Client: The target is a phage tail tube assembly chaperone from Lactobacillaceae, possibly a single domain of it: MADIKYKIDGVMTKLATFKQSFRNQKKAFAYQASIADLESTMDELSDKEQILMYSSVGDKQIDFLADILKLDDDQKDKLEDLSFEEISEHVNYIVERIMGKTDKEIKEDAEKAEQEESGLTEQ

The starting minibinder is: SMLEEMAEVAVRQAEFIERFLERARSGSERARRFARALLRDALRLASIAERYMDEEQRRRFREALRRVRRYLR

The two are predicted to dock like this:
Amino acid sequence: MADIKYKIDGVMTKLATFKQSFRNQKKAFAYQASIADLESTMDELSDKEQILMYSSVGDKQIDFLADILKLDDDQKDKLEDLSFEEISEHVNYIVERIMGKTDKEIKEDAEKAEQEESGLTEQ
Amino acid sequence: SMLEEMAEVAVRQAEFIERFLERARSGSERARRFARALLRDALRLASIAERYMDEEQRRRFREALRRVRRYLR
Repeated sequence: MADIKYKIDGVMTKLATFKQSFRNQKKAFAYQASIADLESTMDELSDKEQILMYSSVGDKQIDFLADILKLDDDQKDKLEDLSFEEISEHVNYIVERIMGKTDKEIKEDAEKAEQEESGLTEQ
Repeated sequence: SMLEEMAEVAVRQAEFIERFLERARSGSERARRFARALLRDALRLASIAERYMDEEQRRRFREALRRVRRYLR
């Protein structure tokens, strides 16, 4: 399936459409790599630096969503009213669909990830 | 390939969360919530890239997760 439809409640009034395209896969990878690259910038995490880290990750997530869903500036502002957890869940869903997972696979993998979070032993 | 690179990215994401918790103030509720949300993200990314992880990457990933869980207990 080439087209995926998605709407973020409270941010959008109409469904956005995006593709499982190589272009979008490169964007999803670039986003994921940018999060991983933050590790190399970590020296000290004062309260101020923690807040800046929260903002940095949130800004990357919002930029990714806006790029894939073609959000305008008003819609980006509405995204900032959502919790970090809500934004992260939208990002995760979109990344997984871009990479080819179906809704069924996403549900199954979410259940597996929850088990691993709870402390499943190493093989 | 992109999938092989995703395997390394998944490992580094787990290591980012570990490093963040190590450097953040102990007991911070905000830091823990941030880390838990990113942990879910890292686990989902790993499910995509798991079959492309080599032995060293798998060891690094599992060790990072173990330390993150200890911080988040």

Consultant: All structures and binding outcomes here are computed predictions, not measurements.

Client: What does Asp41Tyr, in the binder's second helix, do?

Consultant: It is expected to hurt. Asp41 rests against the target's Asn92, whereas the tyrosine cannot be placed with any certainty. Its large, rigid ring may fit poorly, but that is only a guess. The starting design stays.

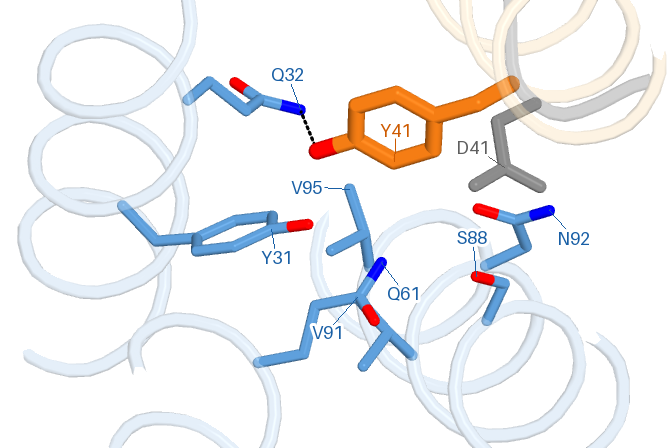
Asp41Tyr, with the old side chain in gray, the new one in orange and target residues including Tyr31, Gln61 and Asn92 in blue. In every panel, a dashed line is a polar contact in that particular model; the text counts only contacts that most of the models share.

Client: And Arg25Lys, in the loop after the binder's first helix?

Consultant: That design scores about level with the start. Arg25 only grazes the target's Asp47 and Gln50, and lysine keeps the positive charge but finds no lasting partner. There seems to be little to lose here. The replacement is not kept.

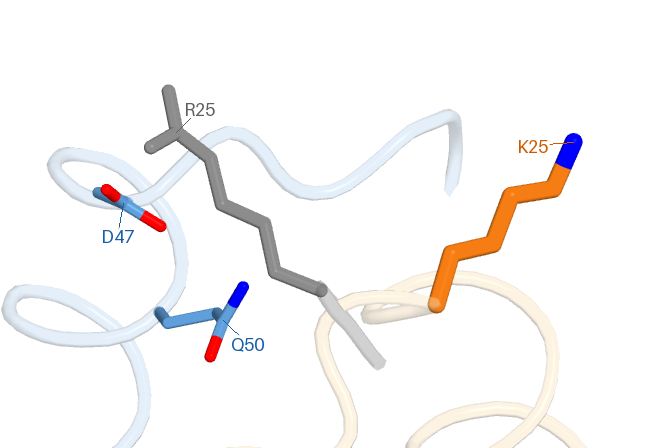
Arg25Lys, shown with the target's Asp47 and Gln50.

Client: What about Asp41Gln?

Consultant: The modelled interaction gets much stronger. Glutamine keeps aspartate's contact with the target's Asn92, settles against Tyr31, and hydrogen bonds to Tyr31, Gln61 and Asn92. The binder's Arg44 also gains a salt bridge to the target's Glu96.

Glutamine is longer than aspartate, is uncharged, and can both donate and accept hydrogen bonds. That probably suits a polar patch with acidic residues nearby. This becomes the best design so far, and Gln41 is carried forward.

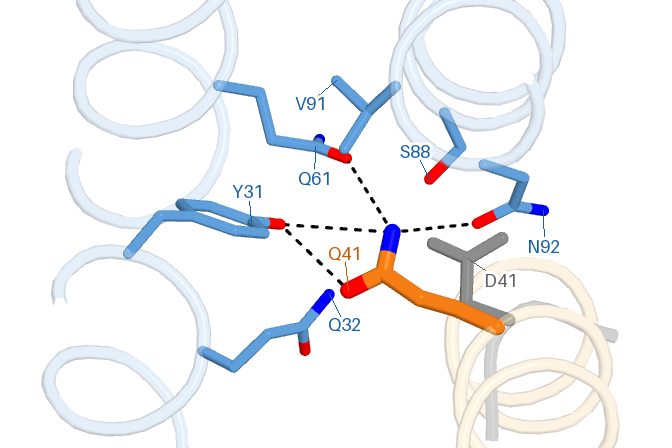
Asp41Gln among the target's Tyr31, Gln32, Gln61 and Asn92.

Client: How does Leu38Tyr, in the second helix, fare on that background?

Consultant: It scores below the best design so far. Leu38 lies against the target's Phe84, while tyrosine instead meets Ile35 and Glu39, hydrogen bonding to the latter. The binder's Arg23 gains a backbone hydrogen bond, but its Val9 loses the target's Phe29 and Ala33, and its Arg12 loses a salt bridge to Asp37. The larger ring may be nudging the first helix out of place, so the new bonds come at a price. Leu38 stays.

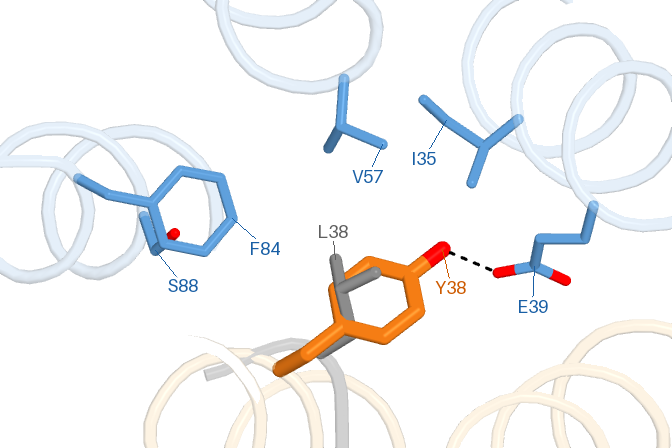
Leu38Tyr with the target's Ile35, Glu39 and Phe84.

Client: What happens with Phe34Glu, a turn earlier in that helix?

Consultant: It is predicted to diminish binding sharply. Phe34 nestles among the target's Met53, Tyr54, Val57 and Phe84, and glutamate retains only Phe84. The binder's Phe20 also loses the target's Leu45 and Met53, and Arg23 loses Leu45. Burying a charge among hydrophobic side chains is costly, which likely explains the result. Phe34 is retained.

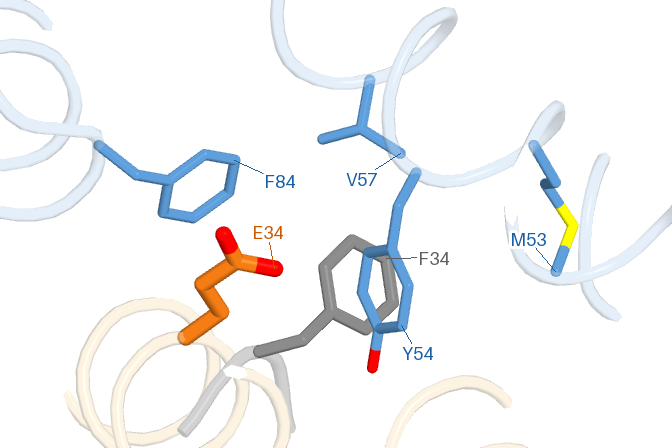
Phe34Glu with the target's Met53, Tyr54, Val57 and Phe84.

Client: And Ala24Leu, in the binder's loop?

Consultant: The modelled interaction gets weaker. Alanine sits against the target's Gln50, which leucine hardly reaches despite its size. The binder's Arg23 loses the target's Leu45, and the backbone of its Ala31 loses a hydrogen bond to Tyr54. The extra bulk may unsettle the loop and its neighbours, and Ala24 stays.

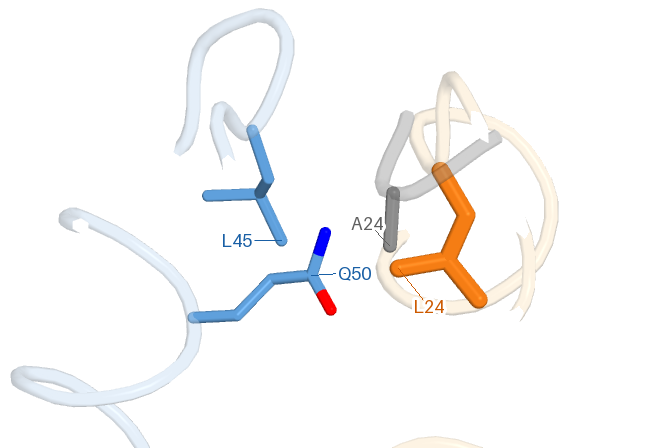
Ala24Leu beside the target's Leu45 and Gln50.

Client: What does Ala37Arg do in the second helix?

Consultant: It is expected to hurt a great deal. Like alanine, arginine touches the target's Phe84 and Glu85, and it adds a salt bridge to Glu89. However, the binder's Met2, Arg19 and Leu38 lose the target's Phe29, Met42 and Phe84, respectively. A small residue probably lets the helix sit close, an advantage the salt bridge cannot replace. Alanine remains.

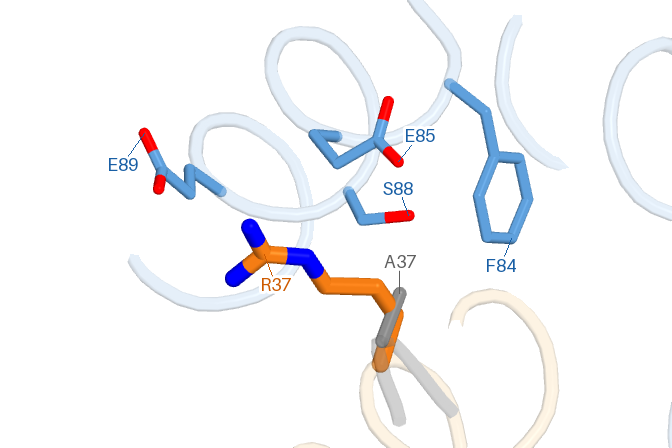
Ala37Arg with the target's Phe84, Glu85 and Glu89.

Client: How does Gln41His compare?

Consultant: It scores about the same as the best design so far. Histidine keeps the hydrogen bonds to the target's Tyr31 and Asn92 and trades Gln61 for Gln32. Elsewhere, the binder's Gln13 gains hydrogen bonds to Gln32, while its Phe16 loses the target's Ile35. Histidine can also donate and accept hydrogen bonds, so it plausibly fills the same role. Gln41 stays.

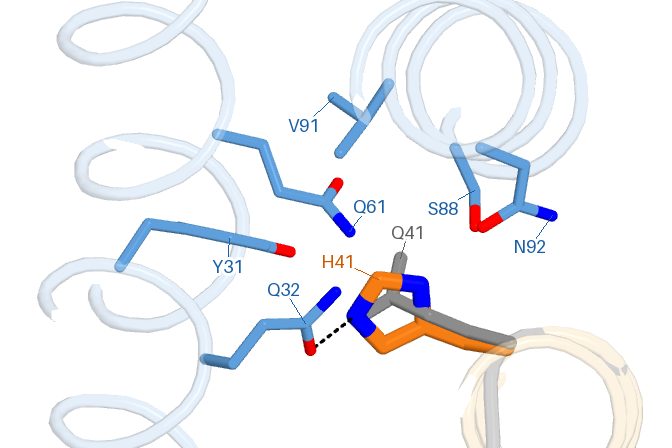
Gln41His among the target's Tyr31, Gln32, Gln61 and Asn92.

Client: And Gln41Arg?

Consultant: Predicted binding is essentially unchanged. Arginine gives up glutamine's partners, instead hydrogen bonding to the target's Gln32 and leaning on Ile35. The binder's Gln13 and Arg23 gain polar contacts, while its Val9 loses packing.

Since glutamine, histidine and arginine fare alike, no exact set of bonds seems necessary. The common thread may be a polar side chain without aspartate's negative charge or tyrosine's large ring. Glutamine is kept.

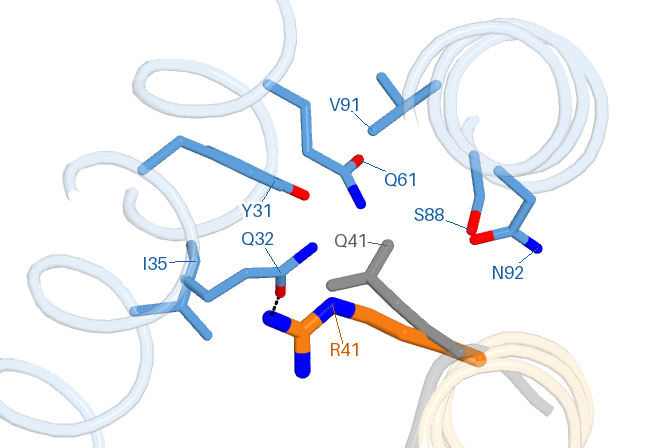
Gln41Arg with the target's Tyr31, Gln32, Ile35 and Asn92.

Client: What about Phe16Leu, in the first helix?

Consultant: It is predicted to boost binding. Leucine touches the same target residues as phenylalanine: Ile35, Leu38, Glu39, Met42 and Met53. The differences lie elsewhere. The binder's Gln13 gains hydrogen bonds to the side chain and backbone of the target's Gln32, plus contact with Ala36, while Gln41 lets go of the target's Gln61 and Asn92.

A smaller hydrophobic residue may let the helix seat more comfortably, though the contacts do not settle the cause. The best design so far now carries Leu16 and Gln41.

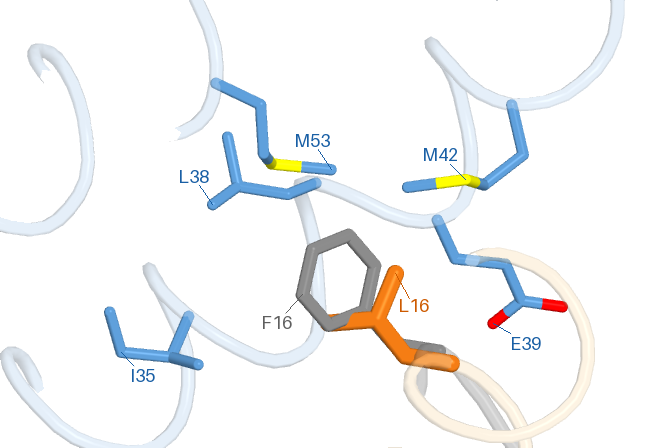
Phe16Leu with the target's Ile35, Leu38, Glu39, Met42 and Met53.

Client: What comes of Leu3Trp, near the start of that helix?

Consultant: The modelled interaction is about as strong as before. Leucine only brushes the target's Met99, while tryptophan lies against both Met99 and Gln25. Meanwhile, the binder's Arg23 loses packing with the target's Met42, and its Arg40 loses a salt bridge to Glu114. Gains and losses may cancel, and Leu3 stays.

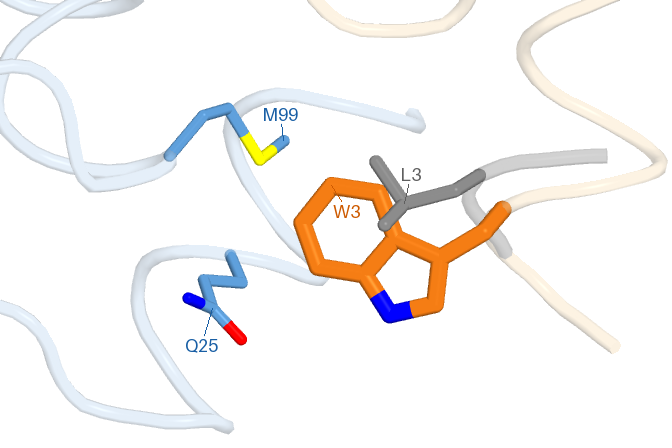
Leu3Trp beside the target's Gln25 and Met99.

Client: And Leu72Lys, in the binder's third helix?

Consultant: That scores far below the best design so far. Leu72 rests on the target's Leu120, whereas lysine holds no stable contact. The binder's Arg40 loses its salt bridge to Glu114, although its Arg19 gains a hydrogen bond to the backbone of the target's Glu39. The leucine pair may help hold the target's C-terminal stretch, a job poorly suited to a charged residue. Leu72 is kept.

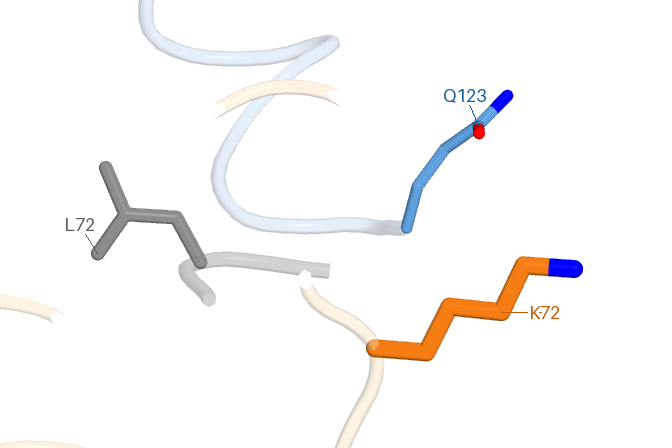
Leu72Lys, with the old binder laid onto the new pose and the target's Gln123 drawn.

Client: What does Arg36Lys do in the second helix?

Consultant: It is expected to make little difference. Arginine lies against the target's Glu117, while the shorter lysine only skims it. That packing apparently contributes little, and Arg36 stays.

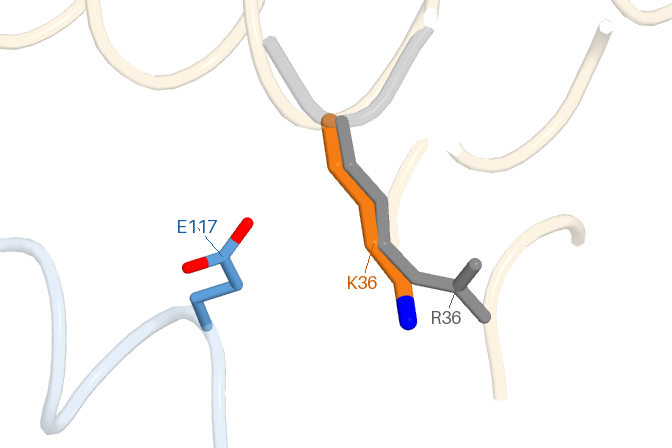
Arg36Lys beside the target's Glu117.

Client: How about Arg19Tyr, in the first helix?

Consultant: The modelled interaction gets much weaker. Arg19 makes only glancing contact with the target's Glu39 and Met42. Tyrosine settles on Ser40 and hydrogen bonds to its backbone, but the binder's Arg12 and Arg23 lose packing with the target's Ala36 and Met42, and Arg40 loses its bridge to Glu114. Accommodating the ring may disturb the wider interface, so a lightly engaged position is not necessarily free to change. Arg19 remains.

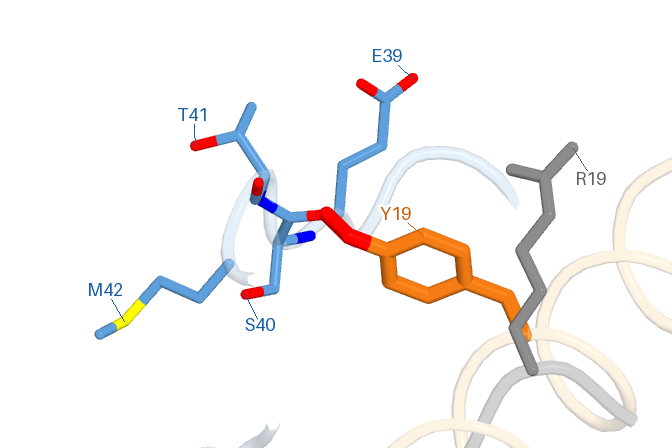
Arg19Tyr with the target's Glu39, Ser40 and Met42.

Client: And Arg23His, at the end of that helix?

Consultant: It is predicted to diminish binding greatly. Arg23 stretches along the target's Met42, Asp43 and Leu45 and hydrogen bonds to the Met42 backbone. Histidine keeps only Leu45. The binder's Arg19 picks up bonds to the target's backbone, but its Gln13 loses the Gln32 hydrogen bonds and the Ala36 contact. Histidine probably lacks the reach this site calls for, and arginine stays.

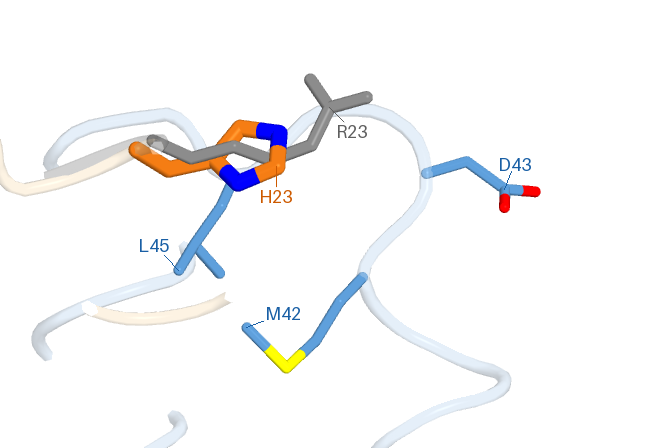
Arg23His with the target's Met42, Asp43 and Leu45.

Client: What happens with Arg36Met?

Consultant: It scores roughly level with the best design so far. Methionine scarcely meets the target's Glu117, on which arginine rests. The binder's Arg19 gains a salt bridge to the target's Asp43, while its Phe20 and Arg40 lose Leu45 and Glu114, respectively. Taken with the lysine result, this suggests that neither close packing nor positive charge is essential at position 36. The replacement is not kept.

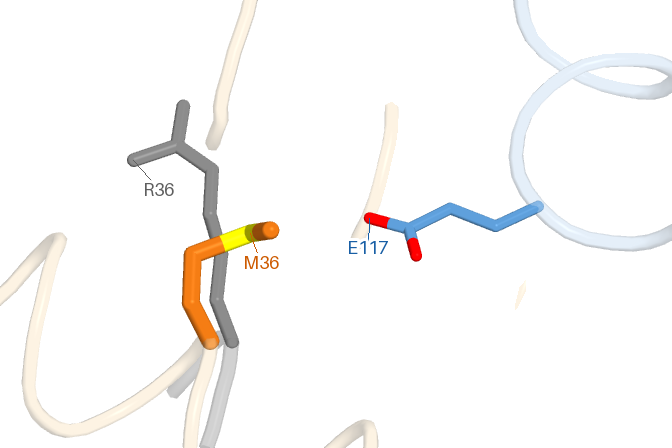
Arg36Met beside the target's Glu117.

Client: Which design is best overall?

Consultant: The one combining Phe16Leu and Asp41Gln. It scores far above the start, and its interface is predicted with confidence. Its sequence is: SMLEEMAEVAVRQAELIERFLERARSGSERARRFARALLRQALRLASIAERYMDEEQRRRFREALRRVRRYLR

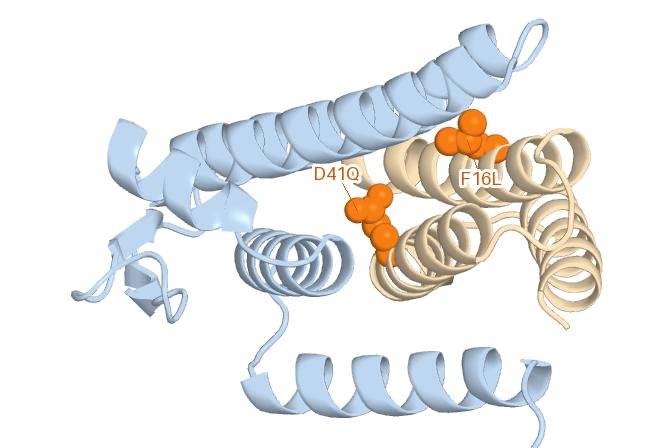
The whole final complex, with the target in pale blue, the binder in pale orange and the Phe16Leu and Asp41Gln side chains as orange spheres.

Client: So what does this target want from a binder?

Consultant: The predictions favor a hydrophobic centre, with the binder's Leu16, Phe20 and Phe34 covering the target's surface around Ile35, Met42, Met53, Tyr54 and Phe84. Leucine is preferred to phenylalanine at 16, and the binder's Leu72 supplies a separate hydrophobic contact with the target's Leu120. The binder's Met2, Met6 and Val9 also cover the target's Phe29, though no replacement tests them.

Near the target's Tyr31 and Gln32, the predictions favor glutamine, histidine or arginine at binder position 41, with the binder's Gln13 bonding nearby. They also favor a long arginine at 23 and small alanines at 24 and 37. Binder arginines such as Arg12, Arg40 and Arg44 pair with the target's acidic residues, while positions 3, 25 and 36 tolerate the replacements tried.

On the binder, the predictions argue against glutamate at 34, aspartate at 41, lysine at 72, histidine at 23, bulk at 24 or 37, and tyrosine at 19, 38 or 41. A new hydrogen bond or salt bridge needs to be weighed against the contacts lost elsewhere.